The target, an MBL fold metallo-hydrolase from a Marinimicrobia bacterium: MTPKITPTVDHWLNTGELKVGDFLIQCVETPGHTPGGTCLVINDHVFTGDTIFAGSVGRTDLPGGDWNTLCESLVKAMKEIPGDYILHPGHGLHTTLKNEMLKNPFLIPLLKRVNS

The starting binder, an antibody Fv: VH: EVQLVESGGGLVQPGGSLRLSCAASGFDFDNHAMSWVRQAPGKGLEWVATIDDDGSSTYYLDSVKGRFTISRDSSKNTLYLQMNSLRAEDTAVYYCAPLMQGLFLYWGQGTLVTVSS VL: DIQMTQSPSSLSASVGDRVTITCKASQNINKNLAWYQQKPGKAPKTLIYLASNLLTGVPSRFSGSGSGTDFTLTISSLQPEDFATYFCLQGKNYTSTFGQGTKVEIK

Co-folded model of the target and the binder:
């Protein structure tokens, strides 16, 4: 086939959403580890990059990191993402927000900000 | 549950060698820097060495540089400390801990190293 | 090299007393500070991380405050099980530094 048709990002449907072919991707901006940190929600799967790990969260002690900003992002993620969706961190074990809200020492102190 | 189990301590003569191990479980080992911390009998806590999450960078207390080597094995979730040219001042309980936001939240129970004639 | 100066080195107190322990960093460490409790013959136990967050299972009578260079651990009403040695730790730049410890003894 001489011409090739490569799917491209169609465009932003609105702030925080992106369409790629037949998939709707919700983008949840979660700065703190880096200024550009983002979680991608596709169906019941969430790609959290270096924002949330099983039992931990992204480092904020490197250039561009900020702990207060990451805490705001974590509260936002816990409010916006269903707790039973499967989290896929940039590295390591899969988890869920439900599990991390129960056990993660960096999320537990933030729960009152989520539930208020 | 985070668990950290140190082993490999014992009695050794000055100039001798020991290899400490720390078996880690209950957290994502590959996403955390790991440290060794020691405590001489009756003394305070002293950081000894750190290795980053992928093993590419290592950091040492000045007094152990060139004698101690920190390493990790991702396939076994295990941290190591190779201690060579041991001195009496290295006598301590050795703890391992993951760094979480640069801090130690969880600790092992430690393994005793005694360097004595 | 970040030095941590902890004070006092020891104190005597009675059950029910309010106890305050301080750590001073030789340079700005933001909130990268933890507090530990250690009893003789035991591993350290984490009380507080990132200056003010209580680790799960630590009694609410423990609290931490501070940012930058000056940090405080407070025990609002001392209990018999709180007689121990307390350490601070700075965790900036992978080269952690401990304070020298504060021994809290029964009066």
């Amino acid at each position: 086939m001489t011409p090739k048709i490569t799917p491209t990002v169609d465009h932003w449907l609105n702030t925080g959403e992106l369409k790629v072919g037949d998939f709707l991707i919700q983008c949840v901006e979660t700065p703190g580890h880096t200024p550009g940190g983002t979680c991608l929600v596709i169906n019941d799967h969430v790609f959290t990059g270096d924002t949330i790990f099983a039992g931990s969260v992204g480092r904020t002690d490197l250039p561009g990191g900020d702990w207060n900003t990451l805490c705001e992002s974590l509260v936002k993620a816990m409010k916006e993402i269903p707790g039973d969706y499967i989290l896929h961190p940039g590295h390591g074990l899969h988890t869920t927000l439900k599990n991390e809200m129960l056990k993660n020492p960096f999320l537990i102190p933030l729960l009152k900000r989520v539930n208020s | 549950e985070v668990q950290l189990v140190e082993s490999g301590g014992g009695l050794v003569q000055p100039g001798g060698s020991l290899r400490l191990s720390c078996a880690a479980s209950g957290f994502d080992f590959d996403n955390h820097a790991m440290s060794w911390v020691r405590q001489a009998p009756g003394k305070g806590l002293e950081w000894v060495a750190t290795i980053d999450d992928d093993g590419s960078s290592t950091y040492y207390l000045d007094s152990v540089k060139g004698r101690f080597t920190i390493s990790r094995d991702s396939s076994k979730n295990t941290l190591y400390l190779q201690m060579n040219s041991l001195r009496a001042e290295d006598t301590a309980v050795y703890y391992c801990a993951p760094l979480m936001q640069g801090l130690f939240l969880y600790w092992g129970q430690g393994t005793l190293v005694t360097v004595s004639s | 090299d970040i030095q941590m100066t902890q004070s006092p080195s020891s104190l005597s107190a009675s059950v029910g007393d309010r106890v305050t322990i301080t750590c001073k960093a030789s340079q700005n460490i933001n909130k990268n500070l933890a507090w530990y409790q250690q009893k003789p013959g035991k591993a350290p136990k984490t009380l507080i991380y990132l200056a003010s967050n209580l680790l799960t299972g630590v009694p609410s009578r423990f609290s931490g405050s501070g940012s930058g260079t000056d940090f405080t651990l407070t025990i609002s009403s001392l209990q018999p099980e709180d007689f121990a040695t307390y350490f601070c730790l700075q965790g900036k730049n992978y080269t952690s530094t401990f304070g020298q410890g504060t021994k809290v003894e029964i009066k």

The site is mostly loops. On the target, Phe53, His91 and Leu93 meet the antibody's CDR-H1, while Trp67, Pro105 and Phe106 lie against CDR-H3 and the light chain. Gly58, Arg59 and Thr60 offer hydrogen bonds.

Every structure and outcome here is computed, with no affinity measured. Numbering runs sequentially along each chain. Antibody residues are labelled heavy or light, and the baseline is the best design so far.

## Design 1: Acids and an amide

Heavy Asn31, which touches target Phe53 and hydrogen-bonds to the His91 backbone, becomes Asp. Light Tyr49, against target Pro105 and Phe106, becomes Glu, and light Asn53, grazing target Pro109, becomes Gln. How does this affect predicted binding?

Result: Strongly negative, most likely. No reliable pose emerges. Putting a charge against a nonpolar patch may be costly, though no replacement is tested alone.

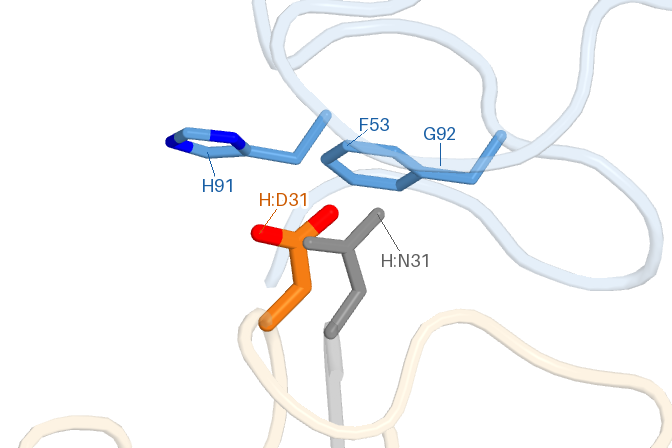
Heavy Asn31 to Asp near target Phe53, His91 and Gly92, with the old side chain gray, the new one orange and target residues blue. Only one of the repeated predictions is pictured each time, with dashes for its possible hydrogen bonds; only those that persist from model to model count as bonds in the text.

## Design 2: Trimming CDR-H3

Heavy Leu105 rests on target Pro105 and Phe106, and heavy Tyr106 brushes that proline. With Leu105 to Val and Tyr106 to Gly, is the predicted binder better, worse or equivalent?

Result: Much worse. Its placement is uncertain. The smaller residues may leave the patch uncovered or loosen the loop.

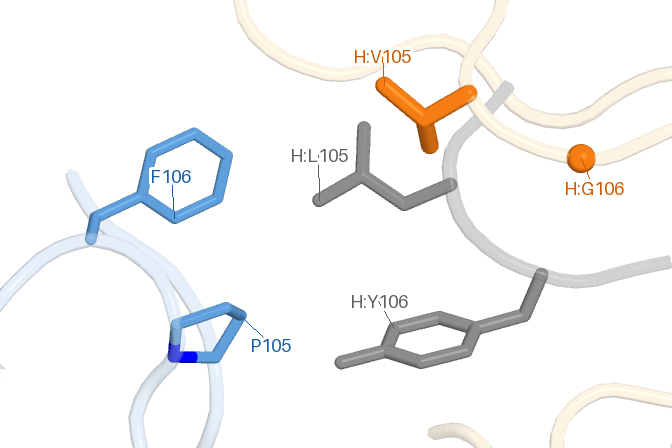
Heavy Leu105 to Val and Tyr106 to Gly beside target Pro105 and Phe106.

## Design 3: Threonine in CDR-H3

Heavy Gln101 hydrogen-bonds to target Thr60 and the Gly58 backbone while lying against Trp67 and Phe106. If we introduce Gln101 to Thr, does predicted binding go down?

Result: Yes, it drops sharply, leaving no dependable pose. Threonine is polar but probably too short to reach the same partners.

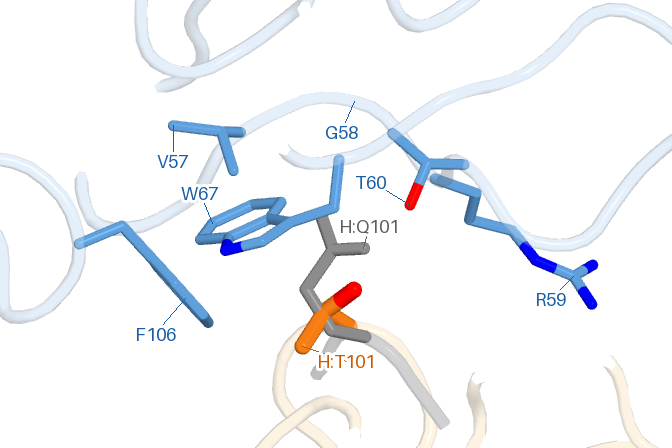
Heavy Gln101 to Thr among target Gly58, Thr60, Trp67 and Phe106.

## Design 4: Around the rim

Heavy His32 becomes Thr, heavy Tyr106 becomes Met and light Asn93 becomes Lys. The originals only skim target Ser56, Pro105 and Asp61, respectively. Does the modelled fit improve?

Result: No, predicted binding worsens greatly, and the pose is unresolved. Such faint contacts don't explain the loss.

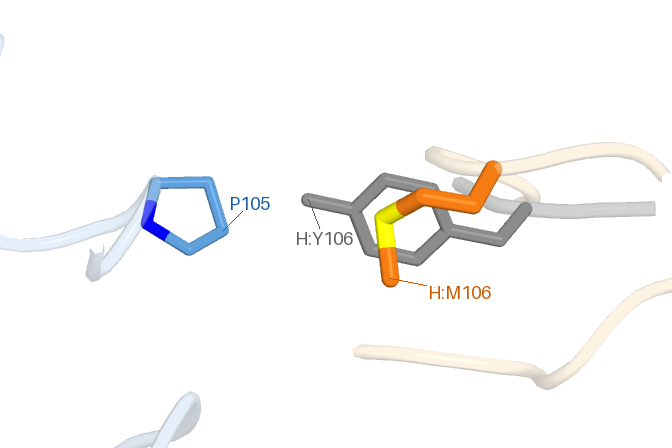
Heavy Tyr106 to Met near target Pro105.

## Design 5: Aspartate and serine

Heavy Tyr106, at the edge of target Pro105, becomes Asp. Light Gly91, with no steady target contact, becomes Ser. Is the antibody predicted to bind better?

Result: No, far worse, with no trustworthy pose. Every design replacing heavy Tyr106 so far has lost ground. Its ring may support CDR-H3, but other replacements always accompany it.

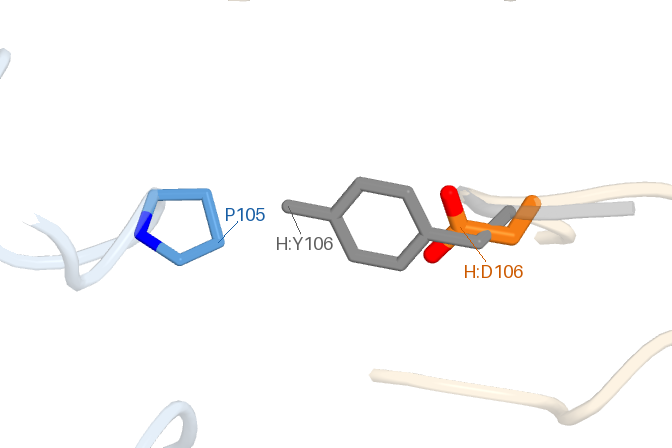
Heavy Tyr106 to Asp near target Pro105.

## Design 6: The second loop of each chain

Heavy Asp53, which has no regular target partner, becomes Asn. Light Leu50, against target Trp67 and Phe106, becomes Ile. What is the predicted impact on binding?

Result: Positive, most likely, and both replacements enter the baseline. Light Ile50 keeps only Trp67, and heavy Asn53 still has no partner. Heavy Gln101 gains packing and a backbone hydrogen bond with target Val57, while heavy Asn31 loses target His91. These trades don't clearly explain the gain.

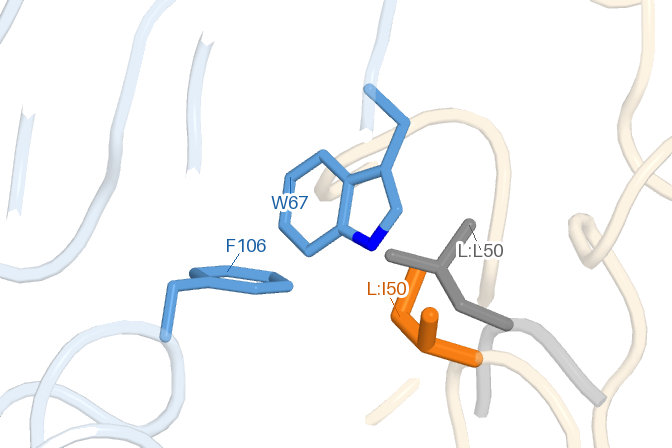
Light Leu50 to Ile beside target Trp67 and Phe106.

## Design 7: A framework position

Light Tyr49 covers target Pro105 and Phe106 and hydrogen-bonds to the proline's backbone. Does Tyr49 to Val make a better, worse or equivalent binder in the prediction?

Result: A worse binder, whose position is unclear. Valine has neither the broad ring nor the hydroxyl, so it probably gives up both coverage and the bond.

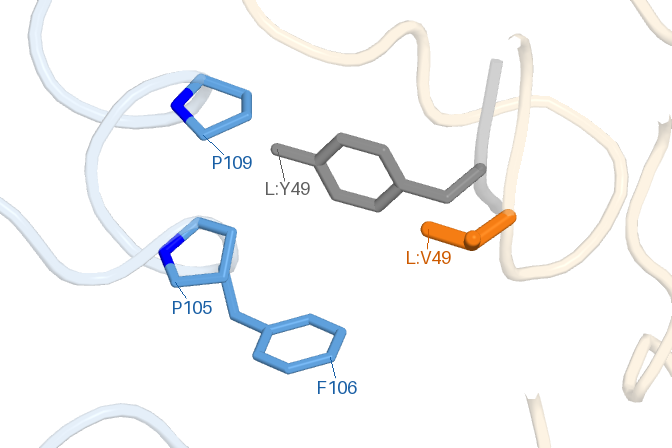
Light Tyr49 to Val near target Pro105, Phe106 and Pro109.

## Design 8: Across two heavy loops

Heavy Asp28, touching target Gly92 and hydrogen-bonded to the Leu93 backbone, becomes Gln. Heavy Asn31, on target Phe53, becomes Ser, and heavy Leu105, on target Pro105, becomes His. Does predicted binding fall?

Result: Yes, steeply, and no convincing pose remains. Polar histidine may suit the proline poorly, though either CDR-H1 replacement could contribute.

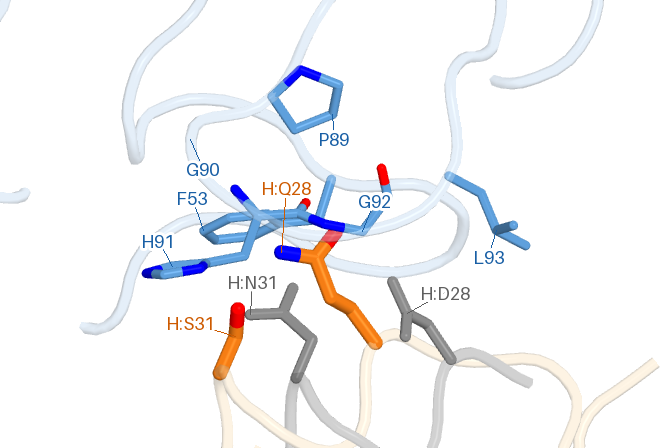
Heavy Asp28 to Gln and Asn31 to Ser near target Phe53, His91, Gly92 and Leu93.

## Design 9: Trading tyrosine and asparagine

Heavy Asn31, on target Phe53, becomes Tyr. Light Tyr94, which lies along target Arg59 and hydrogen-bonds to it, becomes Asn. Does the interface fit better in the model?

Result: No, predicted binding is about the same, so the baseline stays. Heavy Tyr31 touches target Asp50, Phe53 and Gly58 and bonds to the Arg59 backbone, and heavy Asp52 gains a salt bridge to Arg59. Light Asn94 only grazes target Arg59 and Asp61. Gains and losses may cancel.

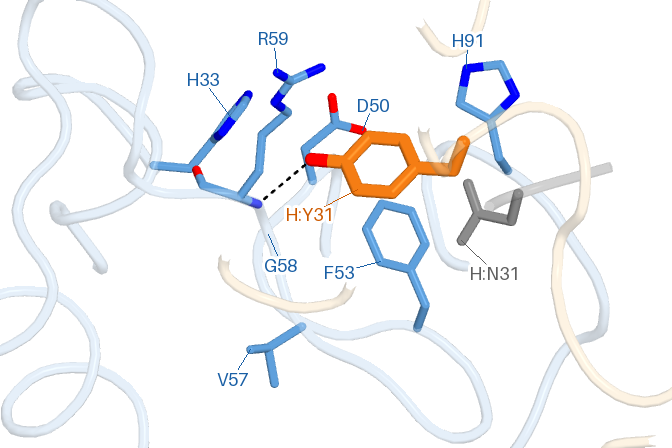
Heavy Asn31 to Tyr near target Asp50, Phe53, Gly58 and Arg59.

## Design 10: Leucine, valine and aspartate

Heavy Asp28, bonded to the target's Leu93 backbone, becomes Leu. Light Ile50, on target Trp67, becomes Val, and light Tyr94, on target Arg59, becomes Asp. Is tighter binding predicted?

Result: No, much weaker, with no settled pose. Aspartate might pair with arginine, but any benefit seems outweighed, perhaps by lost packing in the light chain.

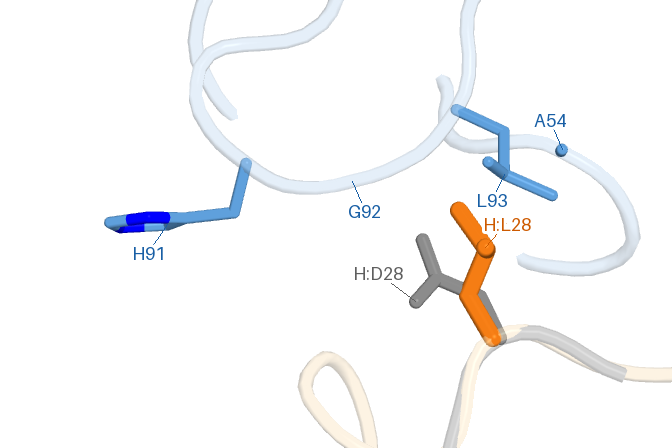
Heavy Asp28 to Leu, laid onto the earlier design's pose, near target Ala54, Gly92 and Leu93.

## Design 11: Revisiting light position 50

Light Ile50 contacts target Trp67. How would you describe the predicted effect of Ile50 to Leu, which restores the original residue?

Result: Positive, most likely, making this the baseline. Light Leu50 reaches target Phe106 again, probably because branching farther from the backbone suits these rings. Heavy Asn31 and His32 hydrogen-bond to target His91 and Ser56, respectively, although heavy Gln101 loses target Val57 and light Tyr94 loses its bond to target Arg59.

Only heavy Asp53 to Asn now differs from the start, so it appears to account for Design 6's gain, without any steady contact.

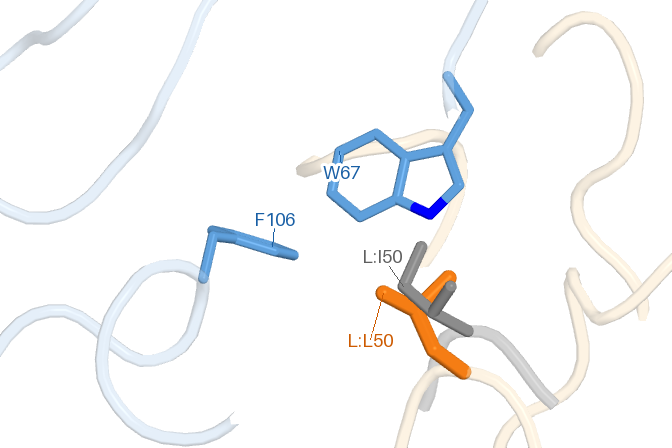
Light Ile50 to Leu beside target Trp67 and Phe106.

## Design 12: A lysine in CDR-L1

Light Lys31 makes no lasting target contact. Is Lys31 to Asn predicted to be better, worse or equivalent?

Result: Equivalent, and it is not kept. The asparagine just brushes target Trp67, while some heavy-chain packing on target Ser56 and Phe106 fades. This position seems peripheral.

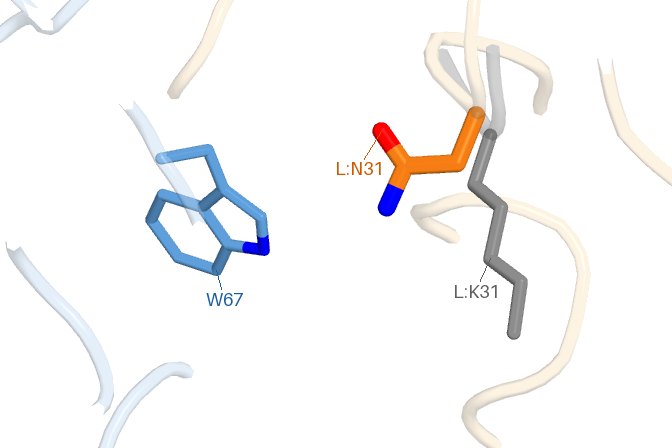
Light Lys31 to Asn near target Trp67.

## Design 13: Removing polar groups

Heavy Asn31, touching target Phe53 and bonded to the His91 backbone, becomes Val. Light Tyr49, on target Pro105 and Phe106, becomes Ile, and light Asn53, on target Pro109, becomes Gly. Does predicted binding decline?

Result: Yes, by a wide margin. Heavy Val31 touches Phe53 and His91 without the bond. Light Ile49 keeps only Phe106, light Gly53 loses Pro109, and heavy-chain contacts with target Ser56 disappear. Losing the tyrosine plausibly contributes, as Design 7 suggests.

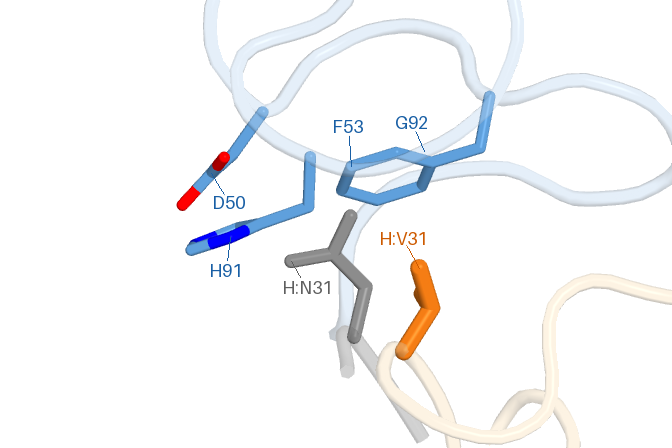
Heavy Asn31 to Val near target Asp50, Phe53 and His91.

## Design 14: Leucine in CDR-H3

Heavy Gln101 bonds to target Gly58 and Thr60 beside the rings of Trp67 and Phe106. Does Gln101 to Leu improve modelled complementarity?

Result: No, predicted binding is far worse, and the pose is doubtful. Leucine could suit the rings, but its side chain cannot hydrogen-bond. Together with threonine, it suggests this position needs both reach and a polar tip.

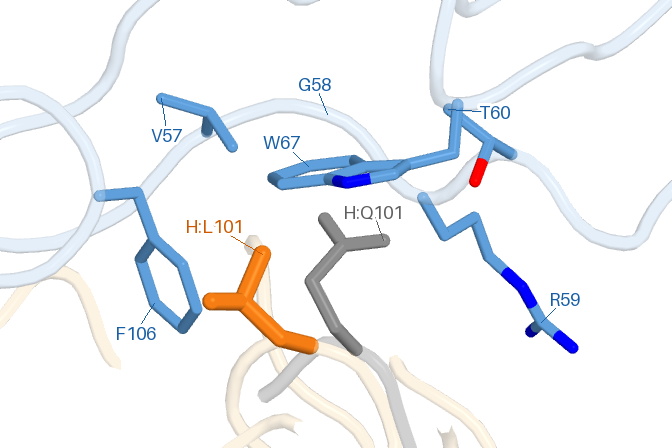
Heavy Gln101 to Leu, laid onto the earlier design's pose, among target Gly58, Thr60, Trp67 and Phe106.

## Design 15: Larger side chains

Heavy Gly26, with no consistent target contact, becomes Leu. Heavy Leu105, on target Pro105 and Phe106, becomes Phe, and light Leu50, on target Trp67 and Phe106, becomes His. Should we expect better binding?

Result: No, the prediction is much worse and yields no firm pose. Rigid rings may fit poorly where the leucines sat, or CDR-H1 may need its glycine.

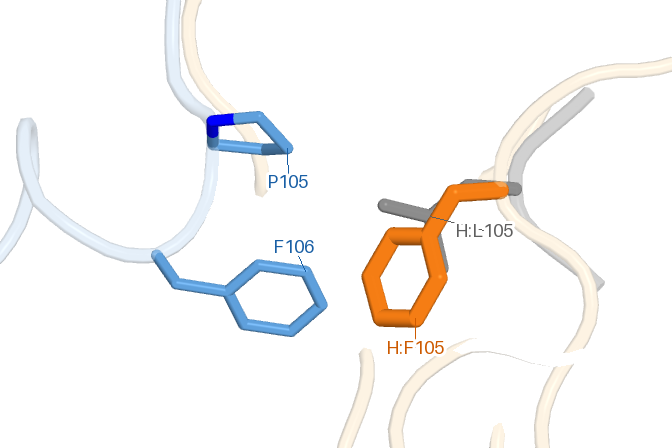
Heavy Leu105 to Phe beside target Pro105 and Phe106.

## Design 16: Neighbours in CDR-L3

Light Asn93, just touching target Asp61, becomes Arg. Light Tyr94, against target Arg59 and Asp61, becomes Gly. What does this do to predicted binding?

Result: The effect is negative, most likely. Light Arg93 still only skims Asp61, forming no salt bridge, and light Gly94 loses steady contact. The missing ring is a plausible cause.

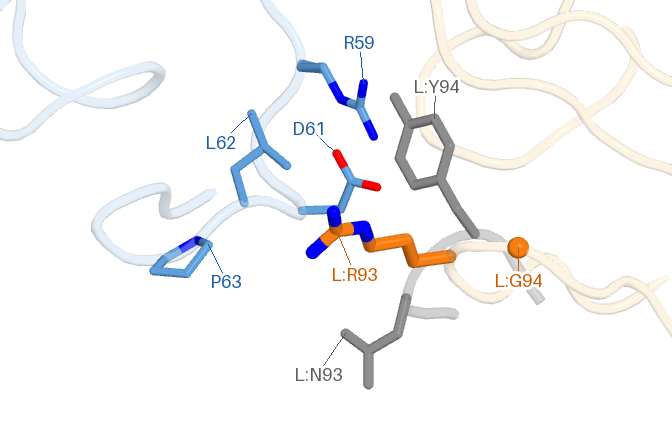
Light Tyr94 to Gly and Asn93 to Arg near target Arg59 and Asp61, with the old binder laid onto the new pose.

## Design 17: Aromatic replacements

Heavy Phe27, grazing target Ala54 and Leu93, becomes Tyr, as does heavy His32, which hydrogen-bonds to target Ser56. Light Asn53, on target Pro109, becomes His. Is the predicted binder better, worse or equivalent?

Result: Far worse, with no credible pose. The larger side chains may crowd the interface, but their effects can't be separated.

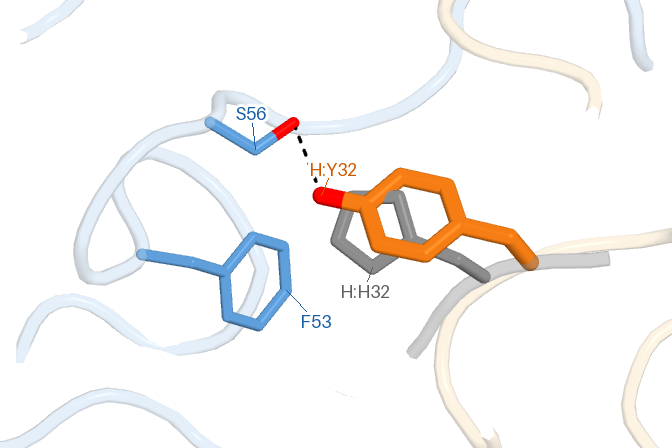
Heavy His32 to Tyr near target Phe53 and Ser56.

## Design 18: Along CDR-H1

Heavy Asp28, bonded to the backbone of target Ala54 and Leu93, becomes Gly. Heavy Asn31, touching target Phe53 and bonded to His91, becomes Met. Heavy His32, bonded to target Ser56, becomes Asn. Does predicted binding go down?

Result: No, it goes up, and all three replacements are kept. Heavy Gly28 makes a backbone-to-backbone hydrogen bond with target Ala54. Heavy Met31 lies against target Asp50 and Phe53, and heavy Asn32 lightly touches Phe53 and Ser56. Glycine may let the loop approach closely while flexible methionine fits against the ring, but none can be credited alone.

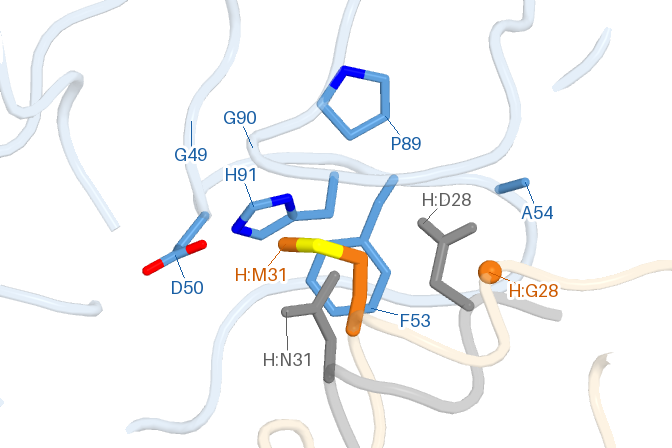
Heavy Asn31 to Met and Asp28 to Gly near target Asp50, Phe53, Ala54 and His91.

## What this target wants

Design 18 is the best overall: VH: EVQLVESGGGLVQPGGSLRLSCAASGFGFDMNAMSWVRQAPGKGLEWVATIDNDGSSTYYLDSVKGRFTISRDSSKNTLYLQMNSLRAEDTAVYYCAPLMQGLFLYWGQGTLVTVSS VL: DIQMTQSPSSLSASVGDRVTITCKASQNINKNLAWYQQKPGKAPKTLIYLASNLLTGVPSRFSGSGSGTDFTLTISSLQPEDFATYFCLQGKNYTSTFGQGTKVEIK

It carries heavy Asp28 to Gly, Asn31 to Met, His32 to Asn and Asp53 to Asn, with the original light chain. Predicted binding is far better than at the start, though the modelled interface is only moderately confident.

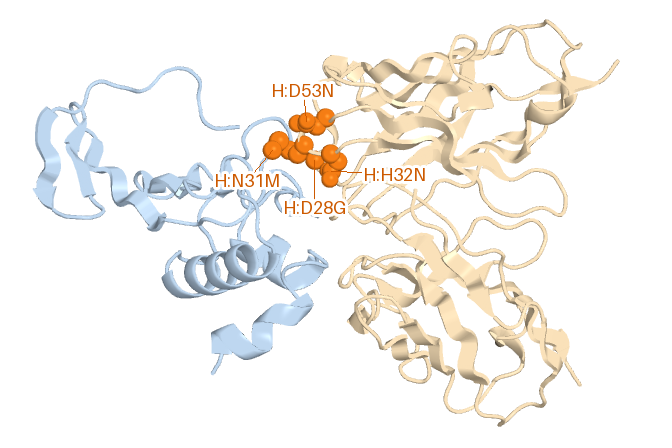
The final complex, with the target pale blue, the binder pale orange and side chains that differ from the start as orange spheres.

The predictions favor a long, polar glutamine at heavy 101, bonding to target Gly58 and Thr60. Around it, they favor covering target Trp67, Pro105 and Phe106 with tyrosine at light 49 and leucine at light 50. Each of these preferences is supported by a lone replacement.

Evidence is less direct for keeping heavy Leu105 on that same patch, heavy Tyr106 beside it, and light Tyr94 against target Arg59 and Asp61. In CDR-H1, the favored combination is glycine at 28, methionine at 31 and asparagine at 32, facing target Phe53 and its neighbours. Heavy 53 fares better as neutral asparagine than as aspartate, for reasons the contacts don't reveal.

The predictions argue against shortening heavy Gln101 or making it nonpolar, and against swapping light Tyr49 or Leu50 for side chains that branch next to the backbone. More tentatively, they discourage new charges or extra bulk against the target's nonpolar patch.